# Designing a Minibinder Against a RidA Family Protein, Swap by Swap

The target is a RidA family protein from Bacteroidota.

Target sequence: MESIYFNFNILYISGAVTNDITAKGITSVYNALKASLSSYGATFEHVVKENLYTTDIETMKKYNYVRKGFYKGDFPAATWVQIERLYMPKAKLEVELIAHLPK

Starting binder, 76 residues: SNELEVQSGGKTRIVKLSSSDRKALLKYILGPGLDKDKIKALIKRIMKEEGYKITISSVSVKNNRLTVKLKMKKLN

Modelled complex:
Amino acid sequence: MESIYFNFNILYISGAVTNDITAKGITSVYNALKASLSSYGATFEHVVKENLYTTDIETMKKYNYVRKGFYKGDFPAATWVQIERLYMPKAKLEVELIAHLPK
Amino acid sequence: SNELEVQSGGKTRIVKLSSSDRKALLKYILGPGLDKDKIKALIKRIMKEEGYKITISSVSVKNNRLTVKLKMKKLN
């Protein structure tokens, strides 16, 4: 009788926020997420779930090409929701991630 | 990790996973419920590429570890 094992760790990456849903603002959010992932030795390829909260989902859809550049075609399961407001009154986009780190 | 630990006859062999296979495996582990059928299919394909035919008796997840119990036979 043989066995195969696969070990995995789950990382919860704190939400990154911007007041501005433009190419610049979205880039700032994903650069902050990149830095958080990197502090654990991870990259966007380790992301398995993305939760995206925005006050203007149509504008976020328009600028989605910026986000796509960070994943390089390797997308996680993603949930996008338009909401009335975020915790901080001026915030317009917040993104949080769940990632799996080897070991 | 990016690898499967294959234990047979008191020895451990390491099989590296491609990025796509790792993501698929994690999707099947963490999706709605444990997708045992897709895990079995993926593991069978990976092991066939390594030169083994396998018959899986169980698939379980505990403490962030997937465990697959099986019998395996070298191909040719």

Every structure and every change in binding described here is computed; none has been measured.

## Strand 4 beside the target's E2, S3 and I4

The first mutant carries V68L + L70M, both in the binder's strand 4. V68 pairs backbone to backbone with the target's I4. L70 does the same with the target's E2, and its side chain rests against E2, S3 and I4.

The predicted effect is neutral, so the starting design remains the incumbent. L68 keeps its backbone bond and now also leans on the target's I4, while M70 reproduces the contacts of L70. Elsewhere, the binder's S19 loses a hydrogen bond to the target's E45. All four side chains involved are nonpolar, which probably explains why so little changes.

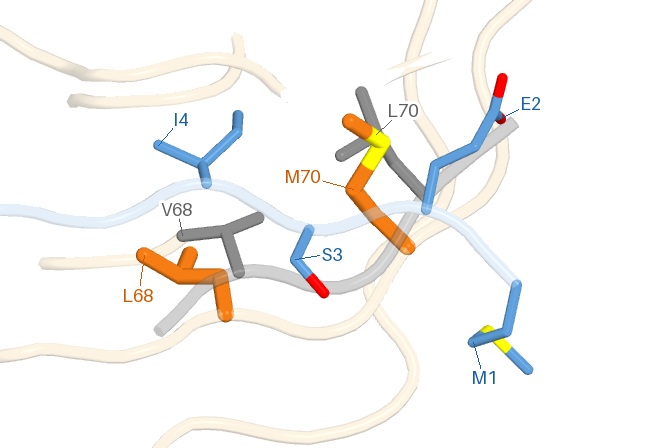
Close-up of V68L and L70M near the target's M1, E2, S3 and I4, with the old side chains gray, the new ones orange and the target's residues blue. Dashes in these pictures mark polar contacts in a single prediction; the text follows the consensus of the predictions, so the two can differ.

The next mutant combines S57L + L70P. The binder's S57, in strand 3, only grazes the target's M1; L70 has the backbone bond and side-chain contacts just described.

Again the mutant ranks level with the incumbent, which stays. L57 finds no lasting contact with the target. P70 loses the backbone bond to E2 but still rests against E2, S3 and I4. Proline is generally awkward in a strand's hydrogen-bonding pattern, and the nonpolar contact it retains may offset that loss.

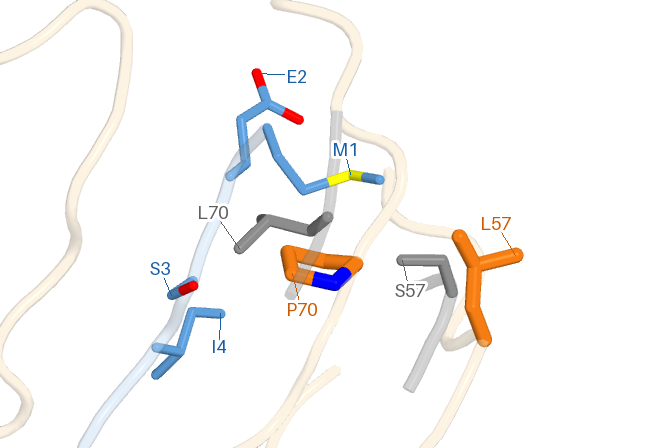
Close-up of S57L and L70P near the target's M1, E2, S3 and I4.

## Strand 1 and the face of helix 1

Three swaps come together here: L4N + E5L + L25F. In strand 1, the binder's L4 sits against the target's I4 and F6, and E5 pairs with the backbone of Y5 while resting on its side chain. In helix 1, L25 lies against F6.

This is a poorer predicted binder, and the incumbent holds. The mutant's contacts cannot be modelled reliably, so the reason must come from chemistry alone: asparagine puts a polar group where leucine met two nonpolar side chains. That is a plausible cost, though the other two swaps may share the blame.

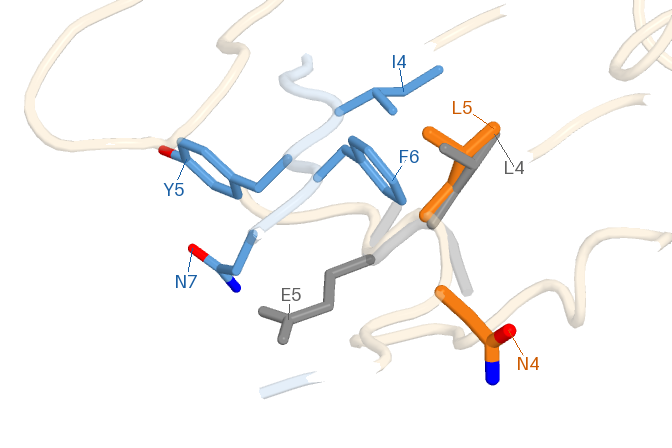
Close-up of L4N and E5L, with the mutant laid onto the earlier design's pose, near the target's I4, Y5, F6 and N7.

Now take R22A + L26Y + L66F. The side chain of the binder's R22 hydrogen-bonds to the backbone of the target's E45. L26, also in helix 1, sits among F6, F8 and H100. L66, in strand 4, pairs with the backbone of F6 and covers its side chain.

Predicted affinity falls, and nothing is carried forward. There is no dependable model of the new contacts. One possibility is that tyrosine, larger than leucine and bearing a polar hydroxyl, suits the space at position 26 badly, but the three swaps cannot be separated.

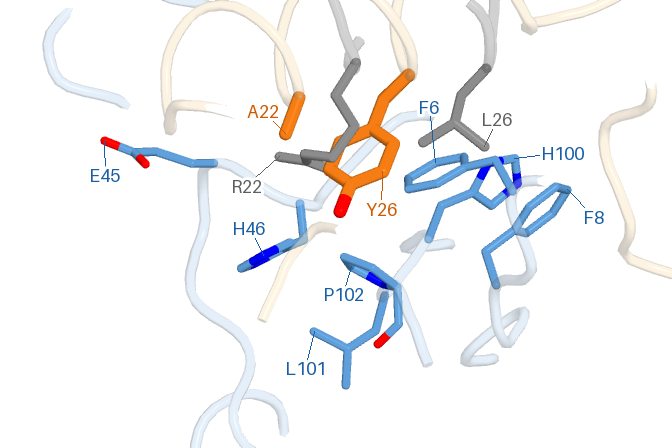
Close-up of R22A and L26Y near the target's F6, F8, E45, H46, H100, L101 and P102.

The mutant Q7H + V61A touches two strands. In strand 1, the binder's Q7 pairs backbone to backbone with the target's S3 and rests on Y5. In strand 3, V61 sits against F8.

The modelled interface neither improves nor deteriorates overall, and the incumbent stays. H7 keeps both contacts of Q7. A61 no longer reaches the target, as might be expected of a smaller side chain, while the binder's L30 gains contact with the target's I10. The loss at 61 may simply be small, or be balanced elsewhere.

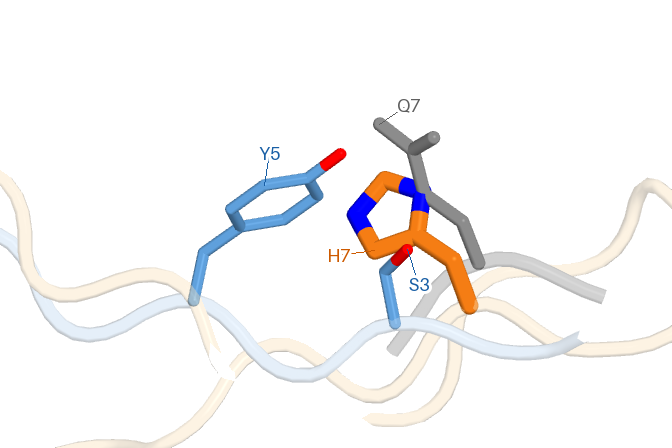
Close-up of Q7H near the target's S3 and Y5.

## Helix 1 at position 30, with its neighbors

Next comes L30F + L70H. The binder's L30, in helix 1, rests against the target's H100. L70 still pairs with the backbone of E2 and touches E2, S3 and I4.

This is a better predicted binder, and both swaps enter the new incumbent. F30 reaches the target's F8, I10, V48 and I98, whereas H70 repeats the contacts of L70. The binder's R22 now bonds to H100, and the side chain of K27 bonds to the backbone of F75; S8 and S19 lose their bonds to E2 and E45. A large aromatic ring among nonpolar neighbors is a likely contributor, but the pair was tried together.

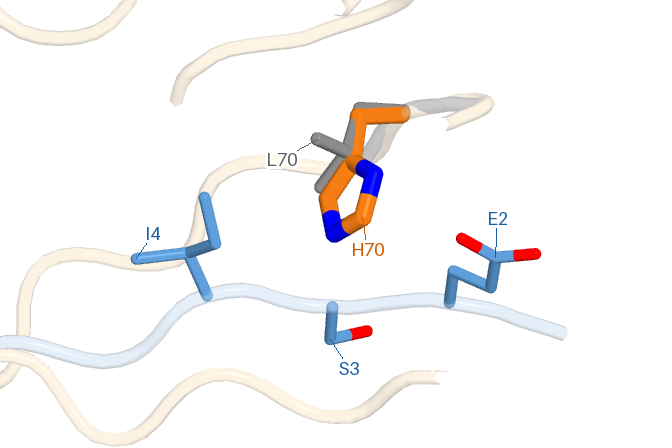
Close-up of L70H, with the old binder laid onto the new pose, near the target's E2, S3 and I4.

On this incumbent, the mutant L25F + K27I + R65W is tried. L25 covers the target's F6. K27 rests on V48 and P76 and bonds through its side chain to the backbone of F75. R65, in strand 4, lies on Y5 and bonds to N7.

Predicted affinity falls steeply, and the incumbent is unchanged. F25 still covers F6, and W65 spreads over Y5, F6 and N7. I27, however, only skims V48, F75 and A77. Isoleucine's side chain cannot hydrogen-bond, so losing the link to F75 may matter. K23's side chain gains bonds to the backbones of V47 and D74, evidently not enough to compensate.

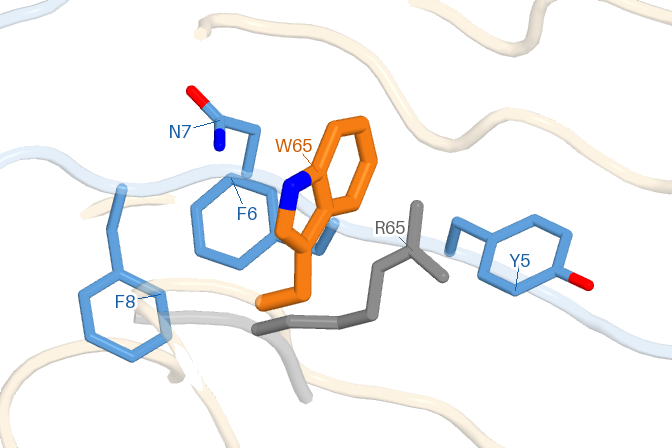
Close-up of R65W near the target's Y5, F6, N7 and F8.

The mutant F30L + K69H + M72I follows. F30 sits among the target's F8, I10, V48 and I98. In strand 4, the binder's K69 hydrogen-bonds to S3, and M72 has no lasting contact in the incumbent.

The predicted effect is strongly negative, so F30, K69 and M72 all stay. The new contacts cannot be placed with confidence. Leucine is nonpolar like phenylalanine but smaller and without a ring, so it may fill the space around position 30 less well; the contribution of H69 remains open.

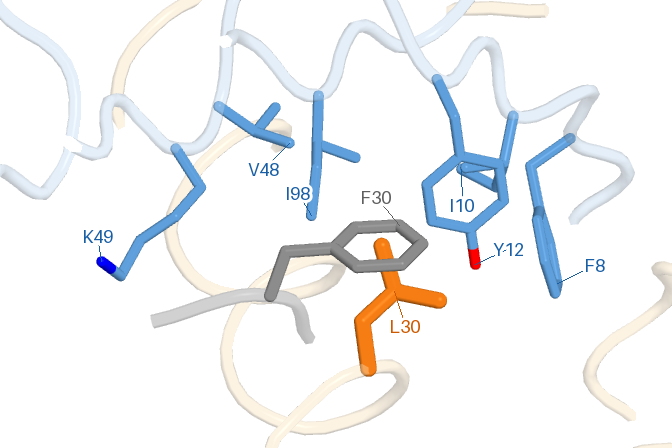
Close-up of F30L near the target's F8, I10, Y12, V48, K49 and I98.

Another mutant joins E3F + F30I + V61F. The binder's E3, in strand 1, brushes the target's Y5 and F6. F30 has the four neighbors already named, and V61 rests on F8.

This too is a much poorer predicted binder, and the incumbent survives. No trustworthy set of contacts is available. Isoleucine, like leucine, gives up the aromatic ring at position 30, which is one candidate cause. Two added phenylalanines elsewhere confuse the picture.

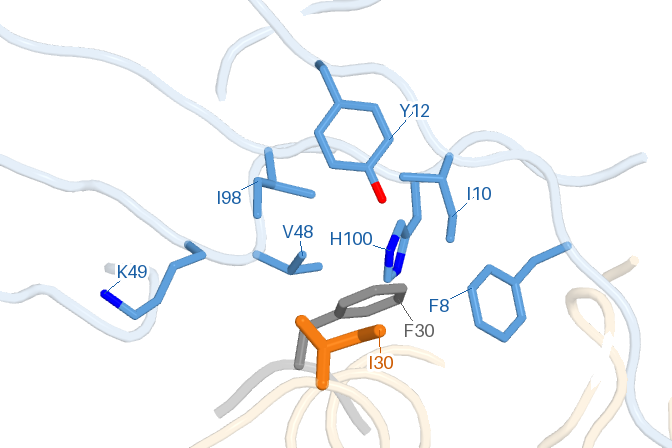
Close-up of F30I near the target's F8, I10, Y12, V48, K49, I98 and H100.

With L17G + F30L, the leucine at position 30 appears beside a different partner. The binder's L17, in the loop before helix 1, covers the target's F6; F30 keeps its nonpolar surroundings.

The modelled interface deteriorates badly, and neither swap is kept. The mutant's contacts are again uncertain, but glycine has no side chain with which to cover F6. That loss and the smaller residue at 30 could both contribute.

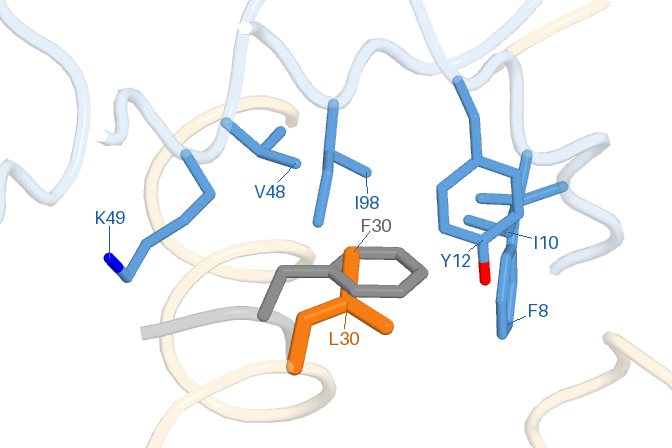
Close-up of F30L near the target's F8, I10, Y12, V48, K49 and I98.

## Strand 1, helix 2 and the loop at position 64

The mutant V6A + I43E + N64D spans three regions. The binder's V6, in strand 1, rests on the target's I4, and I43, in helix 2, grazes the same residue. N64, in a loop, pairs with the backbone of F8 and lies against it.

Predicted affinity drops sharply, leaving the incumbent in place. The mutant's interface is not modelled clearly enough to read. Glutamate sets a charge close to the nonpolar I4, a plausible penalty, but the swaps at 6 and 64 are not ruled out.

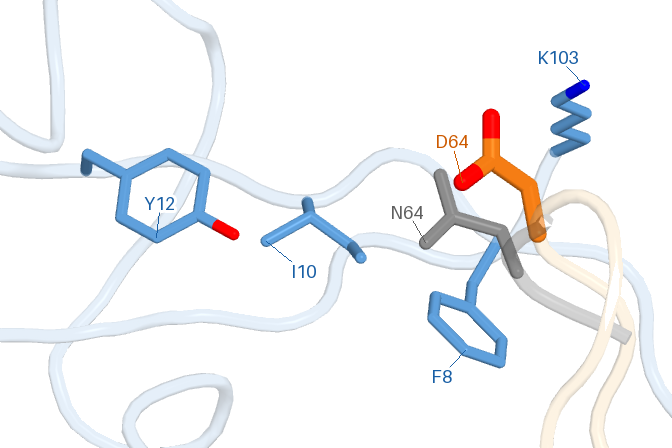
Close-up of N64D near the target's F8, I10, Y12 and K103.

Consider next Q7H + R22T + A41V. Q7 pairs with the target's S3 and touches Y5. R22 rests on F6 and H100 and bonds to H100. A41, in helix 2, does not touch the target.

The result is a better predicted binder, and all three swaps join the incumbent. H7 keeps the contacts of Q7, T22 merely skims F6, and V41 stays clear of the target. The binder's S8 regains a bond to E2, and K23's side chain gains bonds to the backbones of V47 and D74. Those K23 bonds also appeared in the much poorer W65 mutant, so the contacts do not settle why this one gains.

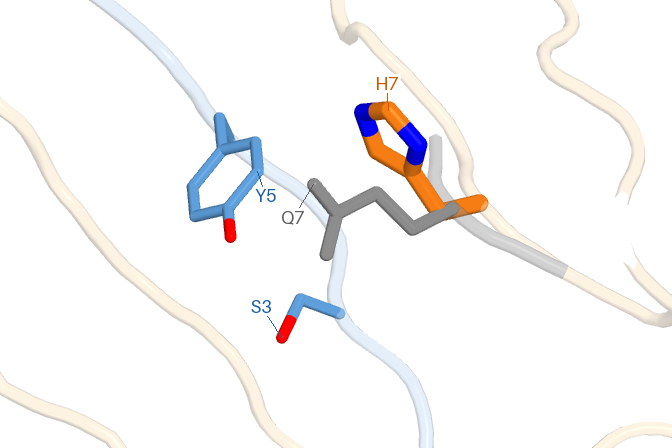
Close-up of Q7H near the target's S3 and Y5.

The mutant V6Q + F30E + H70L works from that incumbent. V6 rests on the target's I4; F30 now touches F8, I10 and I98; H70 pairs with E2 and touches E2, S3 and I4.

It is a poorer predicted binder, and the incumbent stands. Q6 only grazes S3 and I4. E30 abandons its nonpolar neighbors and brushes H100. L70 keeps the backbone bond but loses S3. Placing a negative charge at position 30, beside nonpolar residues, is the likeliest problem, though not an isolated one.

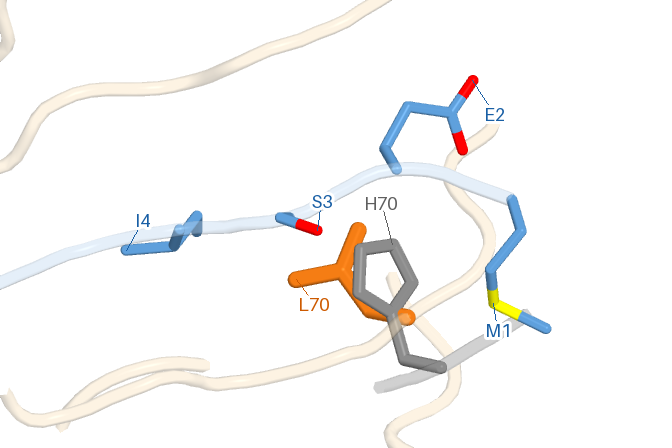
Close-up of H70L near the target's M1, E2, S3 and I4.

## The end of helix 1 and its surroundings

The next pair is P32S + K44T. The binder's P32, just after helix 1, lightly touches the target's K49 and T79. K44, in helix 2, makes no lasting contact.

The predicted effect is positive, and both swaps are carried forward. Neither S32 nor T44 holds the target. Instead, the backbone of the neighboring G31 gains a hydrogen bond to K49. Serine is less rigid than proline, which may let G31 settle there; K44T cannot be excluded as a contributor.

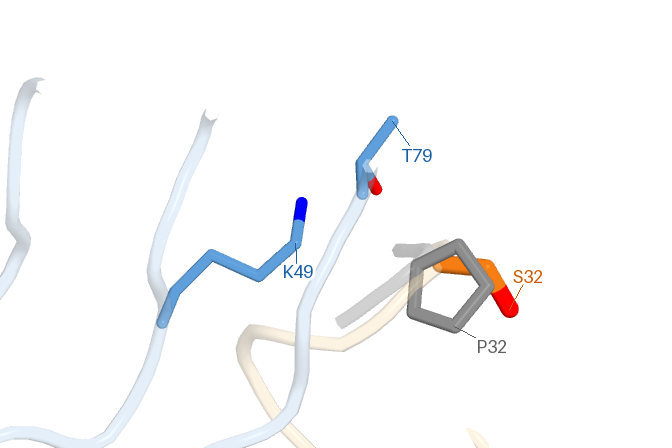
Close-up of P32S near the target's K49 and T79.

In S19A + A24L, both positions lie in helix 1, and in the incumbent neither has a lasting contact with the target.

The mutant is predicted to bind about as well as the incumbent, which is retained. A19 and L24 remain out of contact. With no target residue to gain or lose, a flat result is unsurprising.

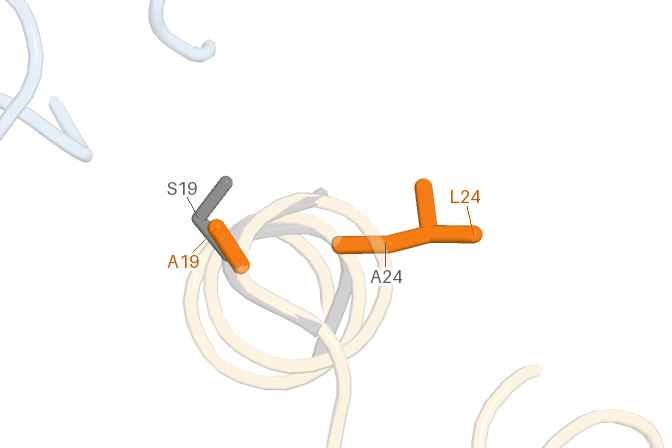
Close-up of S19A and A24L, with no target residue close enough to be drawn.

The mutant G31A + R65T changes the end of helix 1 and strand 4. G31's backbone bonds to the target's K49, while R65 rests on Y5 and bonds to N7.

Predicted affinity falls heavily, and the incumbent keeps both residues. T65 preserves the contacts with Y5 and N7, but A31 loses the bond to K49. Alanine's extra methyl group may disturb the fit at 31. Contacts from the binder's E5, K27 and S57 disappear as well, so the cause is not pinned down.

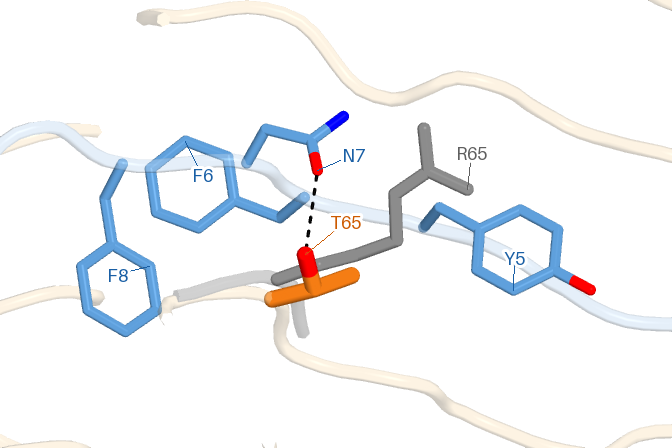
Close-up of R65T near the target's Y5, F6, N7 and F8.

The mutant E5D + L26M makes two conservative swaps. E5 pairs with the backbone of the target's Y5 and rests on its side chain. L26 touches F6, F8, V48 and H100.

It proves a far poorer predicted binder, and neither swap is kept. D5 retains both contacts, and M26 loses only V48. Further away, G31 loses its bond to K49 and K23 its bond to the backbone of D74. These changes seem modest beside so large a drop, and the contacts do not fully explain it.

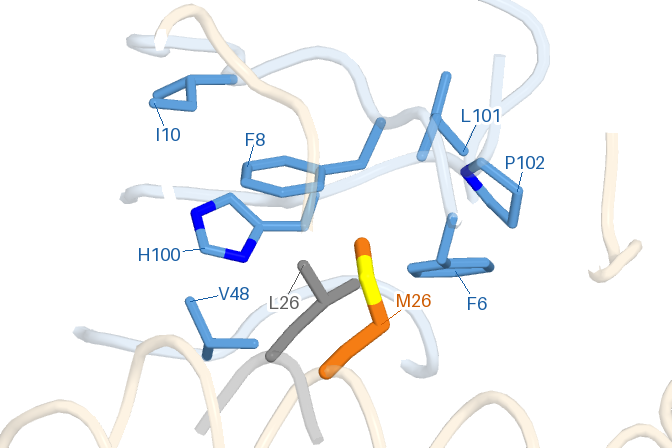
Close-up of L26M near the target's F6, F8, I10, V48, H100, L101 and P102.

## The best design and what this target wants

The incumbent at this point is the overall best, and a far better predicted binder than the start. It carries Q7H + R22T + L30F + P32S + A41V + K44T + L70H.

Best design: SNELEVHSGGKTRIVKLSSSDTKALLKYIFGSGLDKDKIKVLITRIMKEEGYKITISSVSVKNNRLTVKHKMKKLN

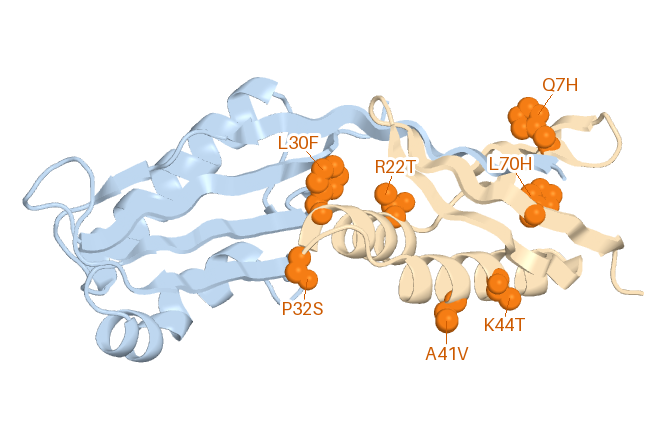
The whole final complex, with the target pale blue, the binder pale orange and the side chains that differ from the start shown as orange spheres.

The predictions favor a binder whose strands 1 and 4 pair with the target's E2 to F8. Binder positions 5, 7, 64, 66, 68 and 70 carry much of that backbone pairing. Side-chain identity is flexible at some of them: 7 accepts glutamine or histidine, 68 valine or leucine, and 70 several residues.

Nonpolar side chains suit positions 4, 6, 17, 25, 26, 29 and 66, which cover the target's I4, F6 and F8. Polar, missing or reshaped side chains there appear only in poorer mutants, always alongside other swaps. Position 30 favors phenylalanine: leucine, isoleucine and glutamate all accompany losses, though none was tested alone.

Lysine suits 23, beside the target's negatively charged D74, and 27, where it reaches the backbone of F75. Keeping G31, and keeping arginine at 65, is the cautious choice, since their replacements appear only in much poorer mutants.

What to avoid is charge next to the target's nonpolar residues, and trust in contact counts alone. Positions 19 and 24 seem free to vary, and even a gentle swap at 5 or 26 may carry a large predicted cost.